# Substitutions in a minibinder for an Endozoicomonas head-tail connector protein

Target, the head-tail connector protein from Endozoicomonas (possibly one domain of it): MTDLLDLTLVKQHIRSDRDDEDDYLKVLAGASIETFQDFTNRTLVDGDTLPEDLVDDEVPMNLTIQQGLLLLIGHWYENREMTTERPLTEIPTATHALWSPYKWYHLGDVEEKTHDASR

Starting binder, a helical minibinder of 91 residues: MEKYSKEEIYEIGNILADAIAGLMVMAMKALDEEGAIKFLEELSDAESLEEMIEVLRKYVEKLGDEELKENFERVQRLFNFYEEAIEANKQ

This is the structural model for those sequences.
Amino acid sequence: MTDLLDLTLVKQHIRSDRDDEDDYLKVLAGASIETFQDFTNRTLVDGDTLPEDLVDDEVPMNLTIQQGLLLLIGHWYENREMTTERPLTEIPTATHALWSPYKWYHLGDVEEKTHDASR
Amino acid sequence: MEKYSKEEIYEIGNILADAIAGLMVMAMKALDEEGAIKFLEELSDAESLEEMIEVLRKYVEKLGDEELKENFERVQRLFNFYEEAIEANKQ
């Protein structure tokens, strides 16, 4: 999961050149990917995945999805007193907007995977 | 028998989502900071794909940029095709 998002980009986004937070940032990166997948009900895969190799709800990483991840990581990093134990579930407005196009993919047989459907 | 396979619907959906996301980025680049914030807020408040597309239409018309208009027309055609594909499979 963290291989989908380059740690160097994360550090550039939050303007950190420290190396003593790498494990923490990897946790945030993984959590951000899980948040995307829960929000959209999609599985995020490598951006180089060929269309014929995609199954069911997979979506290849692209720059728009990545921007949403970086914004969310930055949000958590700035509010980190609670982040590692209970990541904030609130998604920044920009992240929500950027991810929303990927949320409304329905075939009529795609059911809510959690009972708590989000808006 | 379904008119479109599951895989075909997924492919159309991904293409549509990418087109919408691309147009959002283009529109954000054309707006000033305050306008971009309002744009994202309206997109975030949308409760359906149709509402999201109507927000895009509003801002594309406001900006008047020919490239944005061409990209919006593509989004509209993809959305119409997506809806048609979903509806055809219900029957």

All structures and binding effects described here are computed, not measured.

The site includes a helical stretch of the target from A94 to Y102, the loop after it with W104 and Y105, and nearby R42, D56, N62 and T64. The binder's first helix lies across the site, its second meets the target's A94 and H96, and its third and fourth reach the loop.

1. What consequence does M28V/S44Y/L49V have for binding to the target? Prediction: Binding becomes much weaker. Originally, the binder's M28 grazes target L98, its S44 hydrogen-bonds to target H96, and its L49 rests on target W104. The variant has no reliable binding pose. A tyrosine may be too bulky for the serine's place, but the substitutions cannot be judged separately.

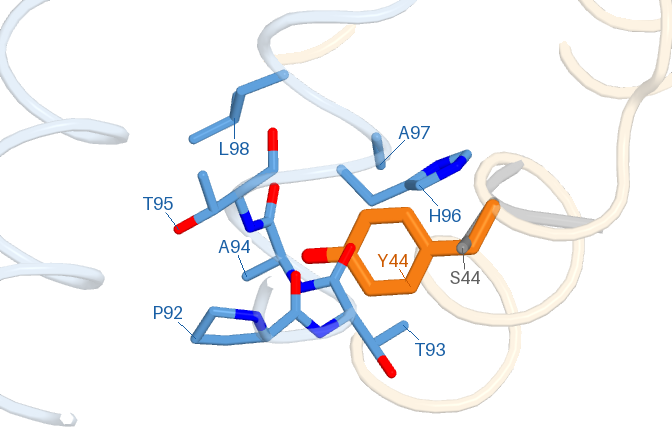
S44Y, laid onto the earlier design's pose near target A94, H96 and A97, with the old side chain gray, the new one orange and target residues blue. Dashes in these pictures mark polar contacts in a single prediction; a bond that most other predictions lack is treated as absent in the text.

2. Can the E7R variant out-bind the best design so far, still the starting binder? Prediction: No, it falls short. E7, in the first helix, has no lasting contact with the target. Arginine hydrogen-bonds to the backbone of target P51 and L54 and lies against E52, while the binder's Y10 gains contacts with target L54 and E58. These additions do not explain the decline.

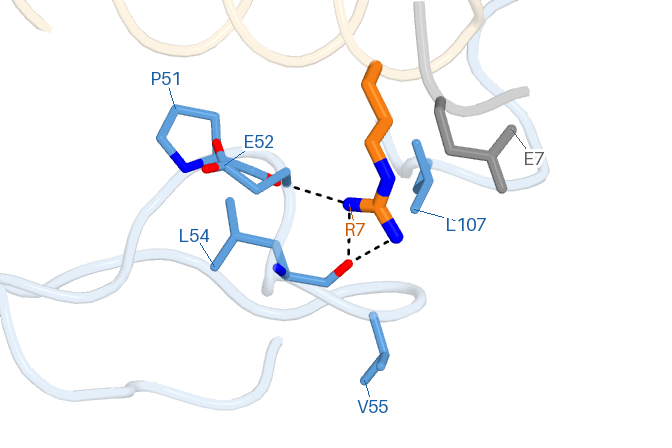
E7R with target P51, E52 and L54.

3. Does the I9R/N14Y/D18L variant gain or lose affinity for the target? Prediction: Neither; affinity is about the same. In the first helix, R9 trades isoleucine's contact with target Y105 for packing on L107 and a salt bridge to D109. Y14 gives up the hydrogen bond to target R42, but lies against V59, P60, Y102 and Y105 and bonds to N62 and the P60 backbone. L18 merely touches target N62, where aspartate hydrogen-bonded to N62 and Y102. Gains and losses may cancel, and the substitutions are not kept.

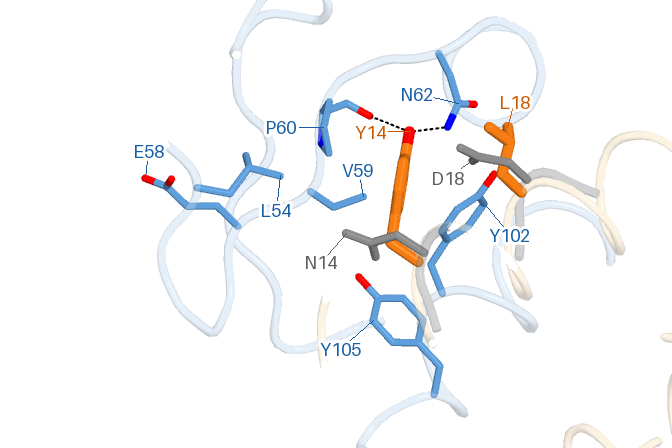
N14Y and D18L with target V59, P60, N62, Y102 and Y105.

4. Does A17V/E47D/L49I improve binding to the target? Prediction: No, it makes binding much worse. Beforehand, the binder's A17 nestles against target P101 and Y102, its L49 leans on target W104, and its loop residue E47 brushes that same ring. Afterward, no convincing complex forms in the model. Valine and isoleucine branch close to the backbone and could crowd these helical positions, though neither is tested alone.

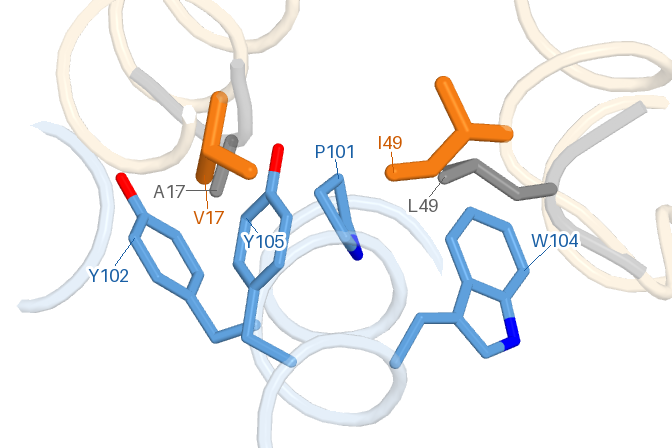
A17V and L49I with target P101, Y102, W104 and Y105.

5. What does N14Y/A21L/S44Q do to binding? Prediction: Binding becomes much weaker. The substitutions enlarge the binder's N14, which bonds to target R42, its A21, which sits against target T64 and Y102, and its S44, which bonds to target H96. The variant's placement on the target is uncertain. Since N14Y was accommodated in design 3, suspicion falls more on crowding at 21 or 44.

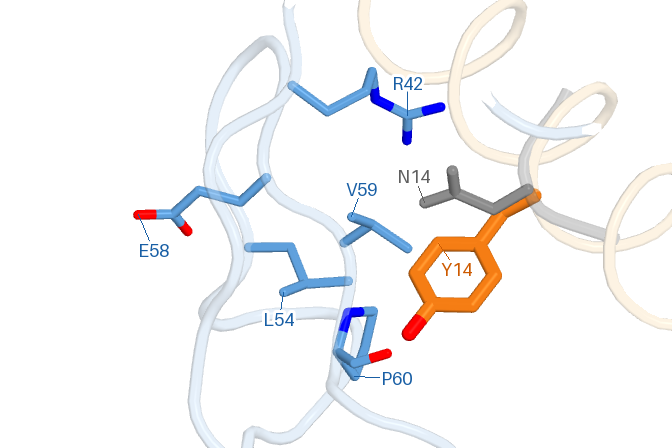
N14Y, laid onto the earlier design's pose, with target R42, E58, V59 and P60.

6. Can the E47R variant out-bind the best design so far? Prediction: No, it falls far short. E47 sits in the loop between the binder's second and third helices, only skimming target W104. Reversing its charge leaves no dependable pose, an effect that so faint a contact does not explain.

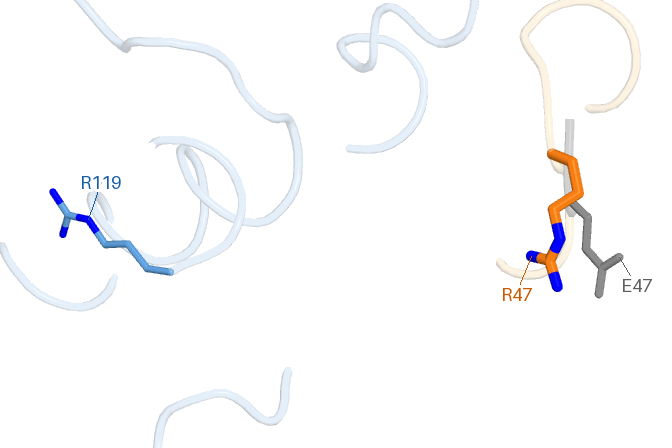
E47R with target R119.

7. Does the I20N variant gain or lose affinity? Prediction: It loses a great deal of affinity. I20, in the first helix, presses on target P101. Asparagine still reaches the proline, but the binder's Y10 loses touch with target Y105. A proline ring offers a nonpolar surface, so the likely cost is burying a polar amide where a hydrocarbon side chain fitted.

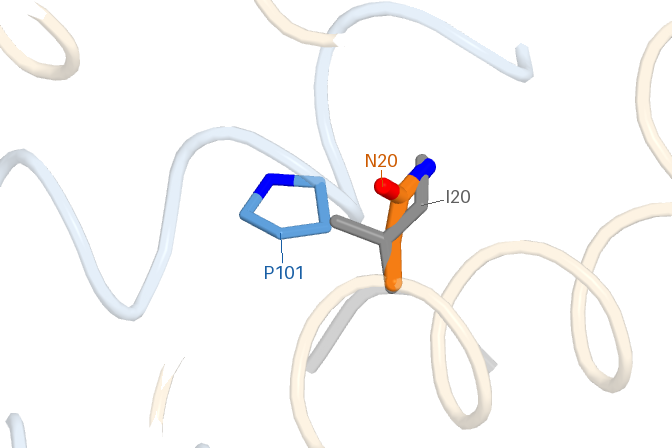
I20N with target P101.

8. Does A17S improve binding? Prediction: No, it makes binding worse. Serine keeps alanine's contacts with target P101 and Y102 and adds a hydrogen bond to the P101 backbone, while the binder's Y10 parts from target Y105. The new bond may not repay the cost of taking a hydroxyl out of water, and serine also supports a helix less well than alanine.

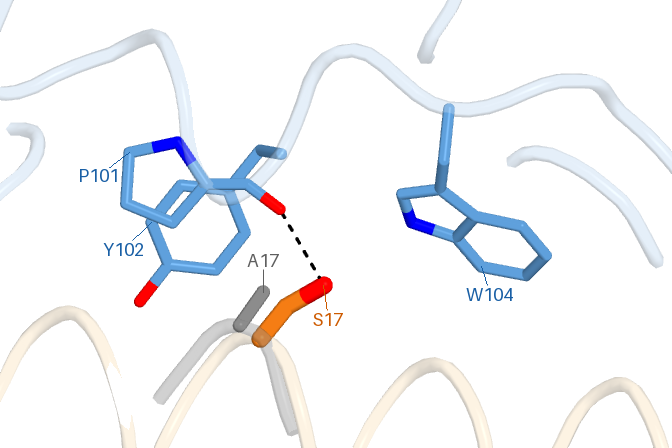
A17S with target P101, Y102 and W104.

9. What consequence does L49F have for binding? Prediction: Essentially none; binding is about unchanged. In the binder's third helix, leucine lies against target W104, whereas phenylalanine lies against P101 and Y105. There appears to be room for a ring, but it exchanges one nonpolar contact surface for another, and the substitution is not kept.

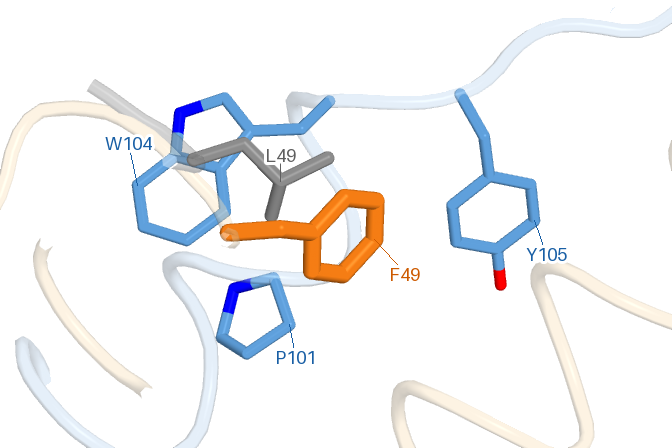
L49F with target P101, W104 and Y105.

10. Can the L40M variant out-bind the best design so far? Prediction: No, it roughly ties. L40, in the second helix, covers target A94, and methionine does the same. Both are nonpolar and similar in size, so they probably serve this small patch equally well. Leucine stays.

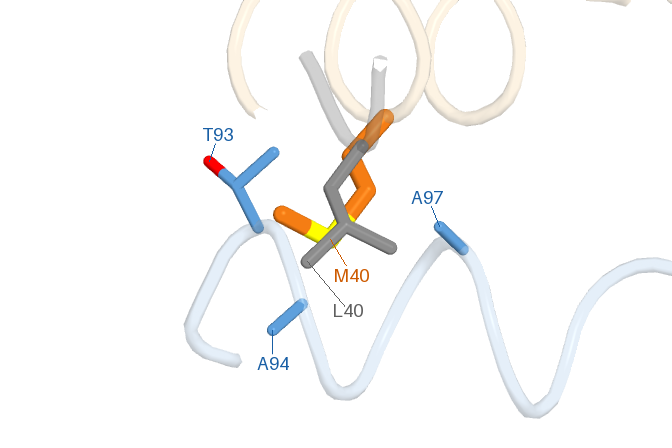
L40M with target T93, A94 and A97.

11. Does the S48M variant gain or lose affinity? Prediction: It loses a great deal of affinity. S48, in the loop just before the binder's third helix, has only a glancing contact with target W104. With methionine, the model finds no trustworthy pose. Serine in such a place often caps the start of a helix, so the damage may be to the binder's own shape.

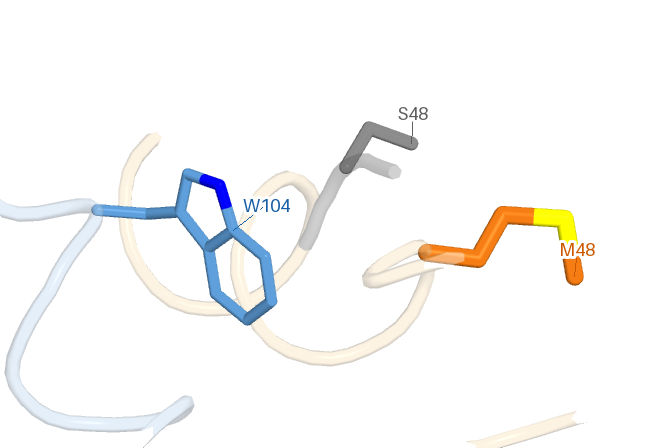
S48M, laid onto the earlier design's pose, with target W104.

12. Does L43M/E47R/L49H improve binding? Prediction: Yes, and this becomes the best design so far. H49 leaves leucine's partner, target W104, to lie against P101 and Y105 and hydrogen-bond to the P101 backbone. M43 brushes target S100 as well as A97, and R47 grazes target Y105 instead of W104. Around them, the binder's Y10 moves from target Y105 to W104, its M52 gains Y105 and its L40 gains A97, while its M24 lets go of P101 and its Y82 of Y105. Histidine offers a ring, like the neutral phenylalanine, plus a hydrogen bond, which is a plausible but unisolated source of the gain. E47R was harmful alone, so its effect seems to depend on its neighbors. All three substitutions carry forward.

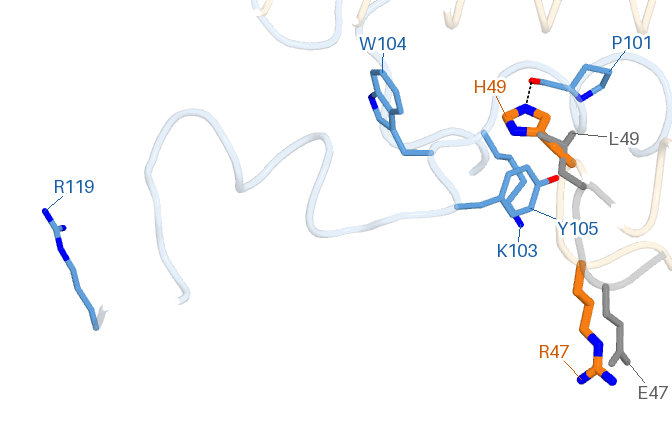
L49H and E47R with target P101, K103, W104 and Y105.

13. What does adding K6R do to binding? Prediction: Binding becomes stronger. Neither lysine nor arginine at this spot in the first helix holds a steady contact with the target. Nearby, however, the binder's E7 gains a hydrogen bond to the backbone of target D56, and its Y10 settles against target R42. The benefit appears indirect, perhaps through the seating of this end of the helix. K6R joins the best design so far, which now carries K6R/L43M/E47R/L49H.

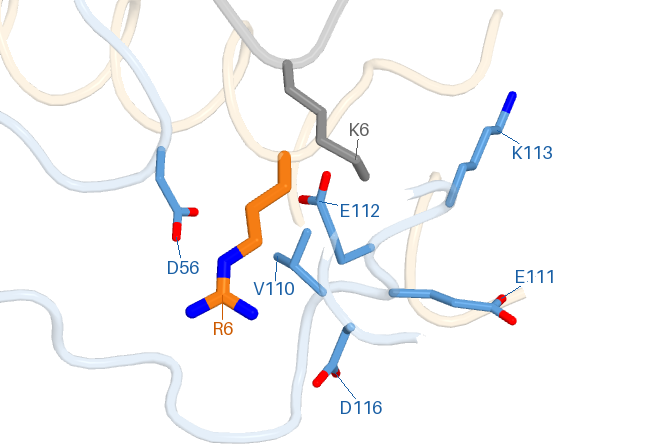
K6R with target D56, E111, E112 and D116.

14. Can the I9L/L40Y/Y82I variant out-bind the best design so far? Prediction: No, it falls far short. The binder's I9 now rests on target W104, which leucine hardly reaches. Its Y82, in the fourth helix, lies against target W104 and H106, and isoleucine leaves both for L107. Y40 keeps leucine's contacts with target A94 and A97, and the bond from binder E7 to target D56 disappears. Uncovering the tryptophan is a plausible cost, though the bulk of Y40 may also contribute.

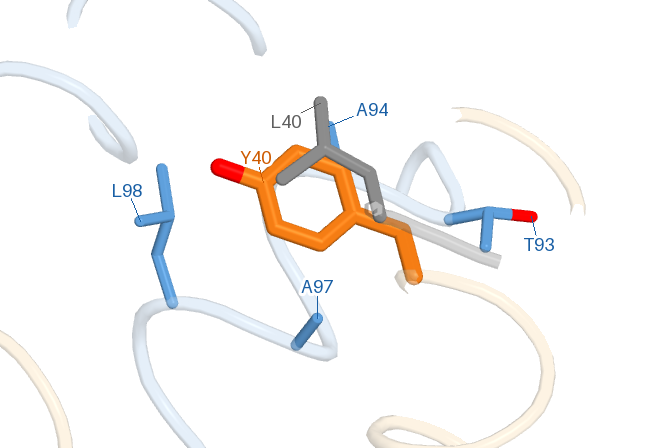
L40Y with target T93, A94, A97 and L98.

15. Does the G13R variant gain or lose affinity? Prediction: It loses a great deal of affinity. G13, in the first helix, makes no steady contact, but arginine there brings a positive charge close to target R42. The binder shifts: its M24 regains target P101, but its E7, I9 and Y10 lose target D56, W104 and R42, respectively. Charge repulsion and added bulk are both likely causes.

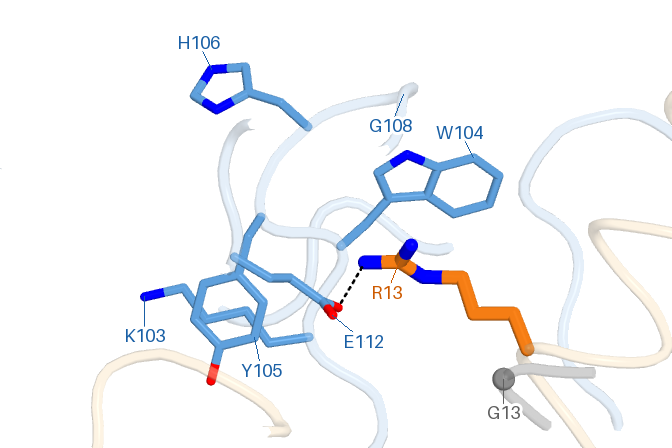
G13R with target K103, W104, Y105 and H106.

16. Does A17S improve binding when made in the current best design? Prediction: No, it makes binding worse. As in design 8, serine retains target P101 and Y102 and bonds to the P101 backbone. This time the binder's E7 and N14 lose their bonds to the backbone of target D56 and E58, and its Y10 leaves target R42. The repeated result suggests that a small nonpolar group suits this spot better than a hydroxyl.

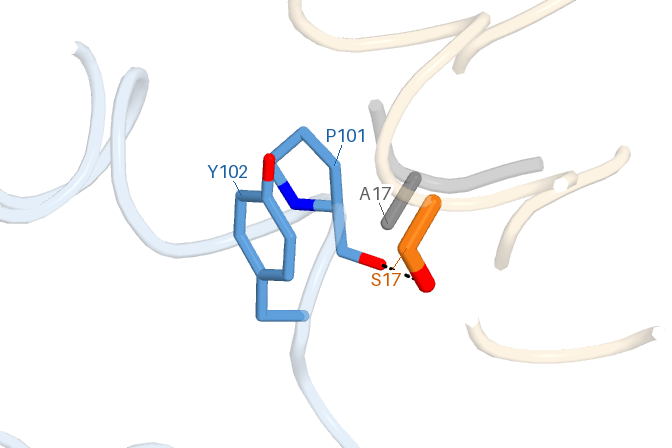
A17S with target P101 and Y102.

17. What consequence does G13R/M24A/L40G have for binding? Prediction: Binding becomes much weaker. The binder's M24 covers target A97 and L98, and its L40 covers target A94 and A97. Trimming both removes nonpolar bulk, while R13 fills a place that had no side chain. No credible pose remains. Because G13R is already damaging alone, the cost of the trimming is unknown.

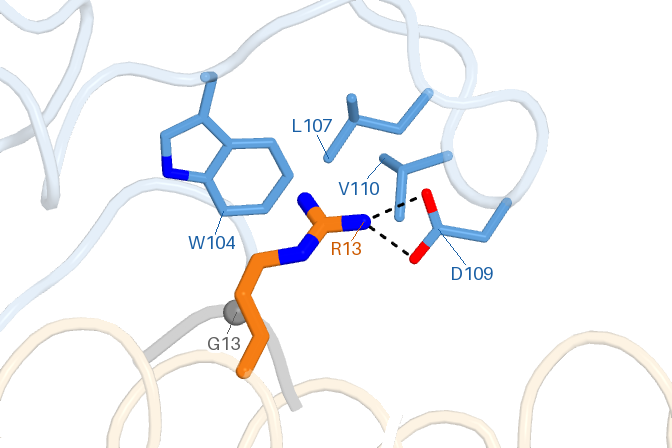
G13R with target W104, L107 and D109.

18. Can the S44V variant out-bind the best design so far? Prediction: No, it falls far short. S44, in the second helix, hydrogen-bonds to target H96 through both side chain and backbone. Valine touches H96 and A97 but keeps neither bond. Farther away, the binder's Y10 gains contacts with target V55 and D56, while its E7, I9 and N14 lose target D56, W104 and E58, respectively. Nonpolar contact seems a poor replacement for serine's close polar fit.

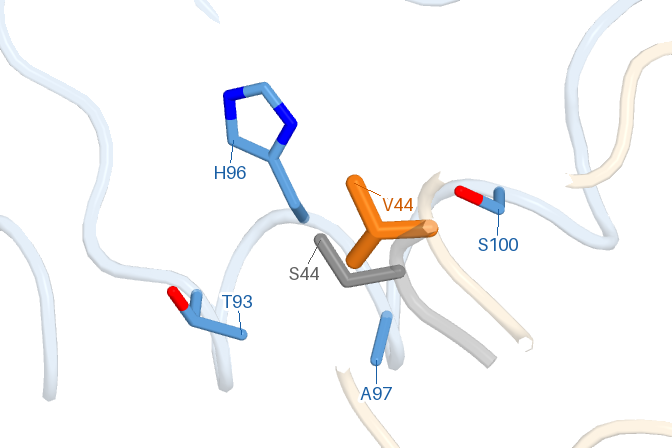
S44V with target H96, A97 and S100.

19. Does the D18V/M26E/S44G variant gain or lose affinity? Prediction: It loses affinity. V18 rests on target Y102 but cannot make aspartate's hydrogen bonds to N62 and Y102. G44 keeps only the backbone bond to target H96. Binder position 26 stays out of contact, and binder E7 loses its bond to target D56. The missing hydrogen bonds plausibly explain the decline, and glycine's small size may be why it is milder than with S44V.

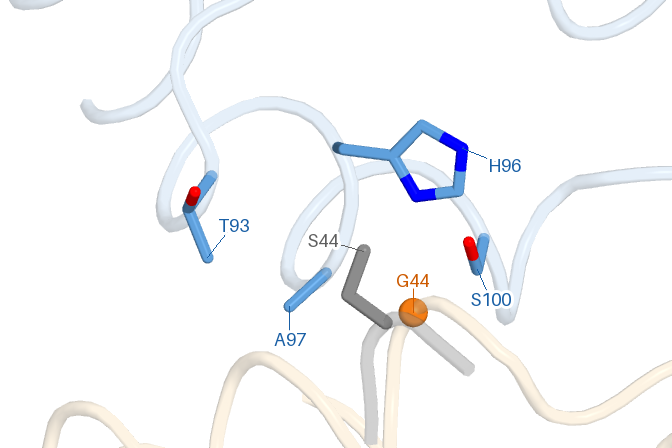
S44G with target H96, A97 and S100.

The best design overall is design 13, carrying K6R/L43M/E47R/L49H. It is predicted to bind much better than the starting binder, with a confidently modelled interface.

Final binder: MEKYSREEIYEIGNILADAIAGLMVMAMKALDEEGAIKFLEEMSDARSHEEMIEVLRKYVEKLGDEELKENFERVQRLFNFYEEAIEANKQ

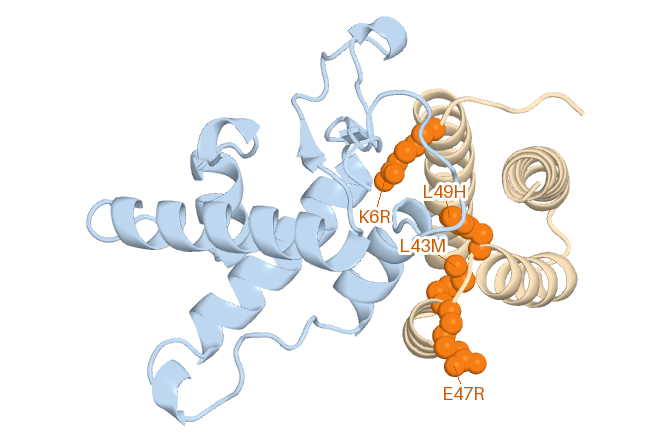
The whole final complex, with the target pale blue, the binder pale orange and the side chains that differ from the start as orange spheres.

What does this target want from a binder? The predictions favor a close nonpolar fit around target P101 and Y102, with alanine at binder position 17, isoleucine at 20, and A21 alongside. The binder's M24 and L40 cover target A94, A97 and L98, and methionine serves as well as leucine at 40. The binder's I9, Y10, Y82 and I86 gather around target W104, while its H49 and M52 meet target P101 and Y105.

Among polar contacts, the predictions favor a small hydrogen-bonding serine at binder position 44, facing target H96. The best design also bonds through N14 to target R42 and E58, through D18 to target N62 and Y102, and through E7 to target D56, although 14 and 18 tolerated replacement in one combination. Arginine at binder position 6 appears to help indirectly, and M43, R47 and H49 are supported only as a set.

The predictions argue against serine at binder position 17, asparagine at 20, valine at 44, methionine at 48, and arginine at 7, at 13, or on its own at 47. An added hydrogen bond is not enough to recommend a substitution: the favored designs keep the snug fit that is already there.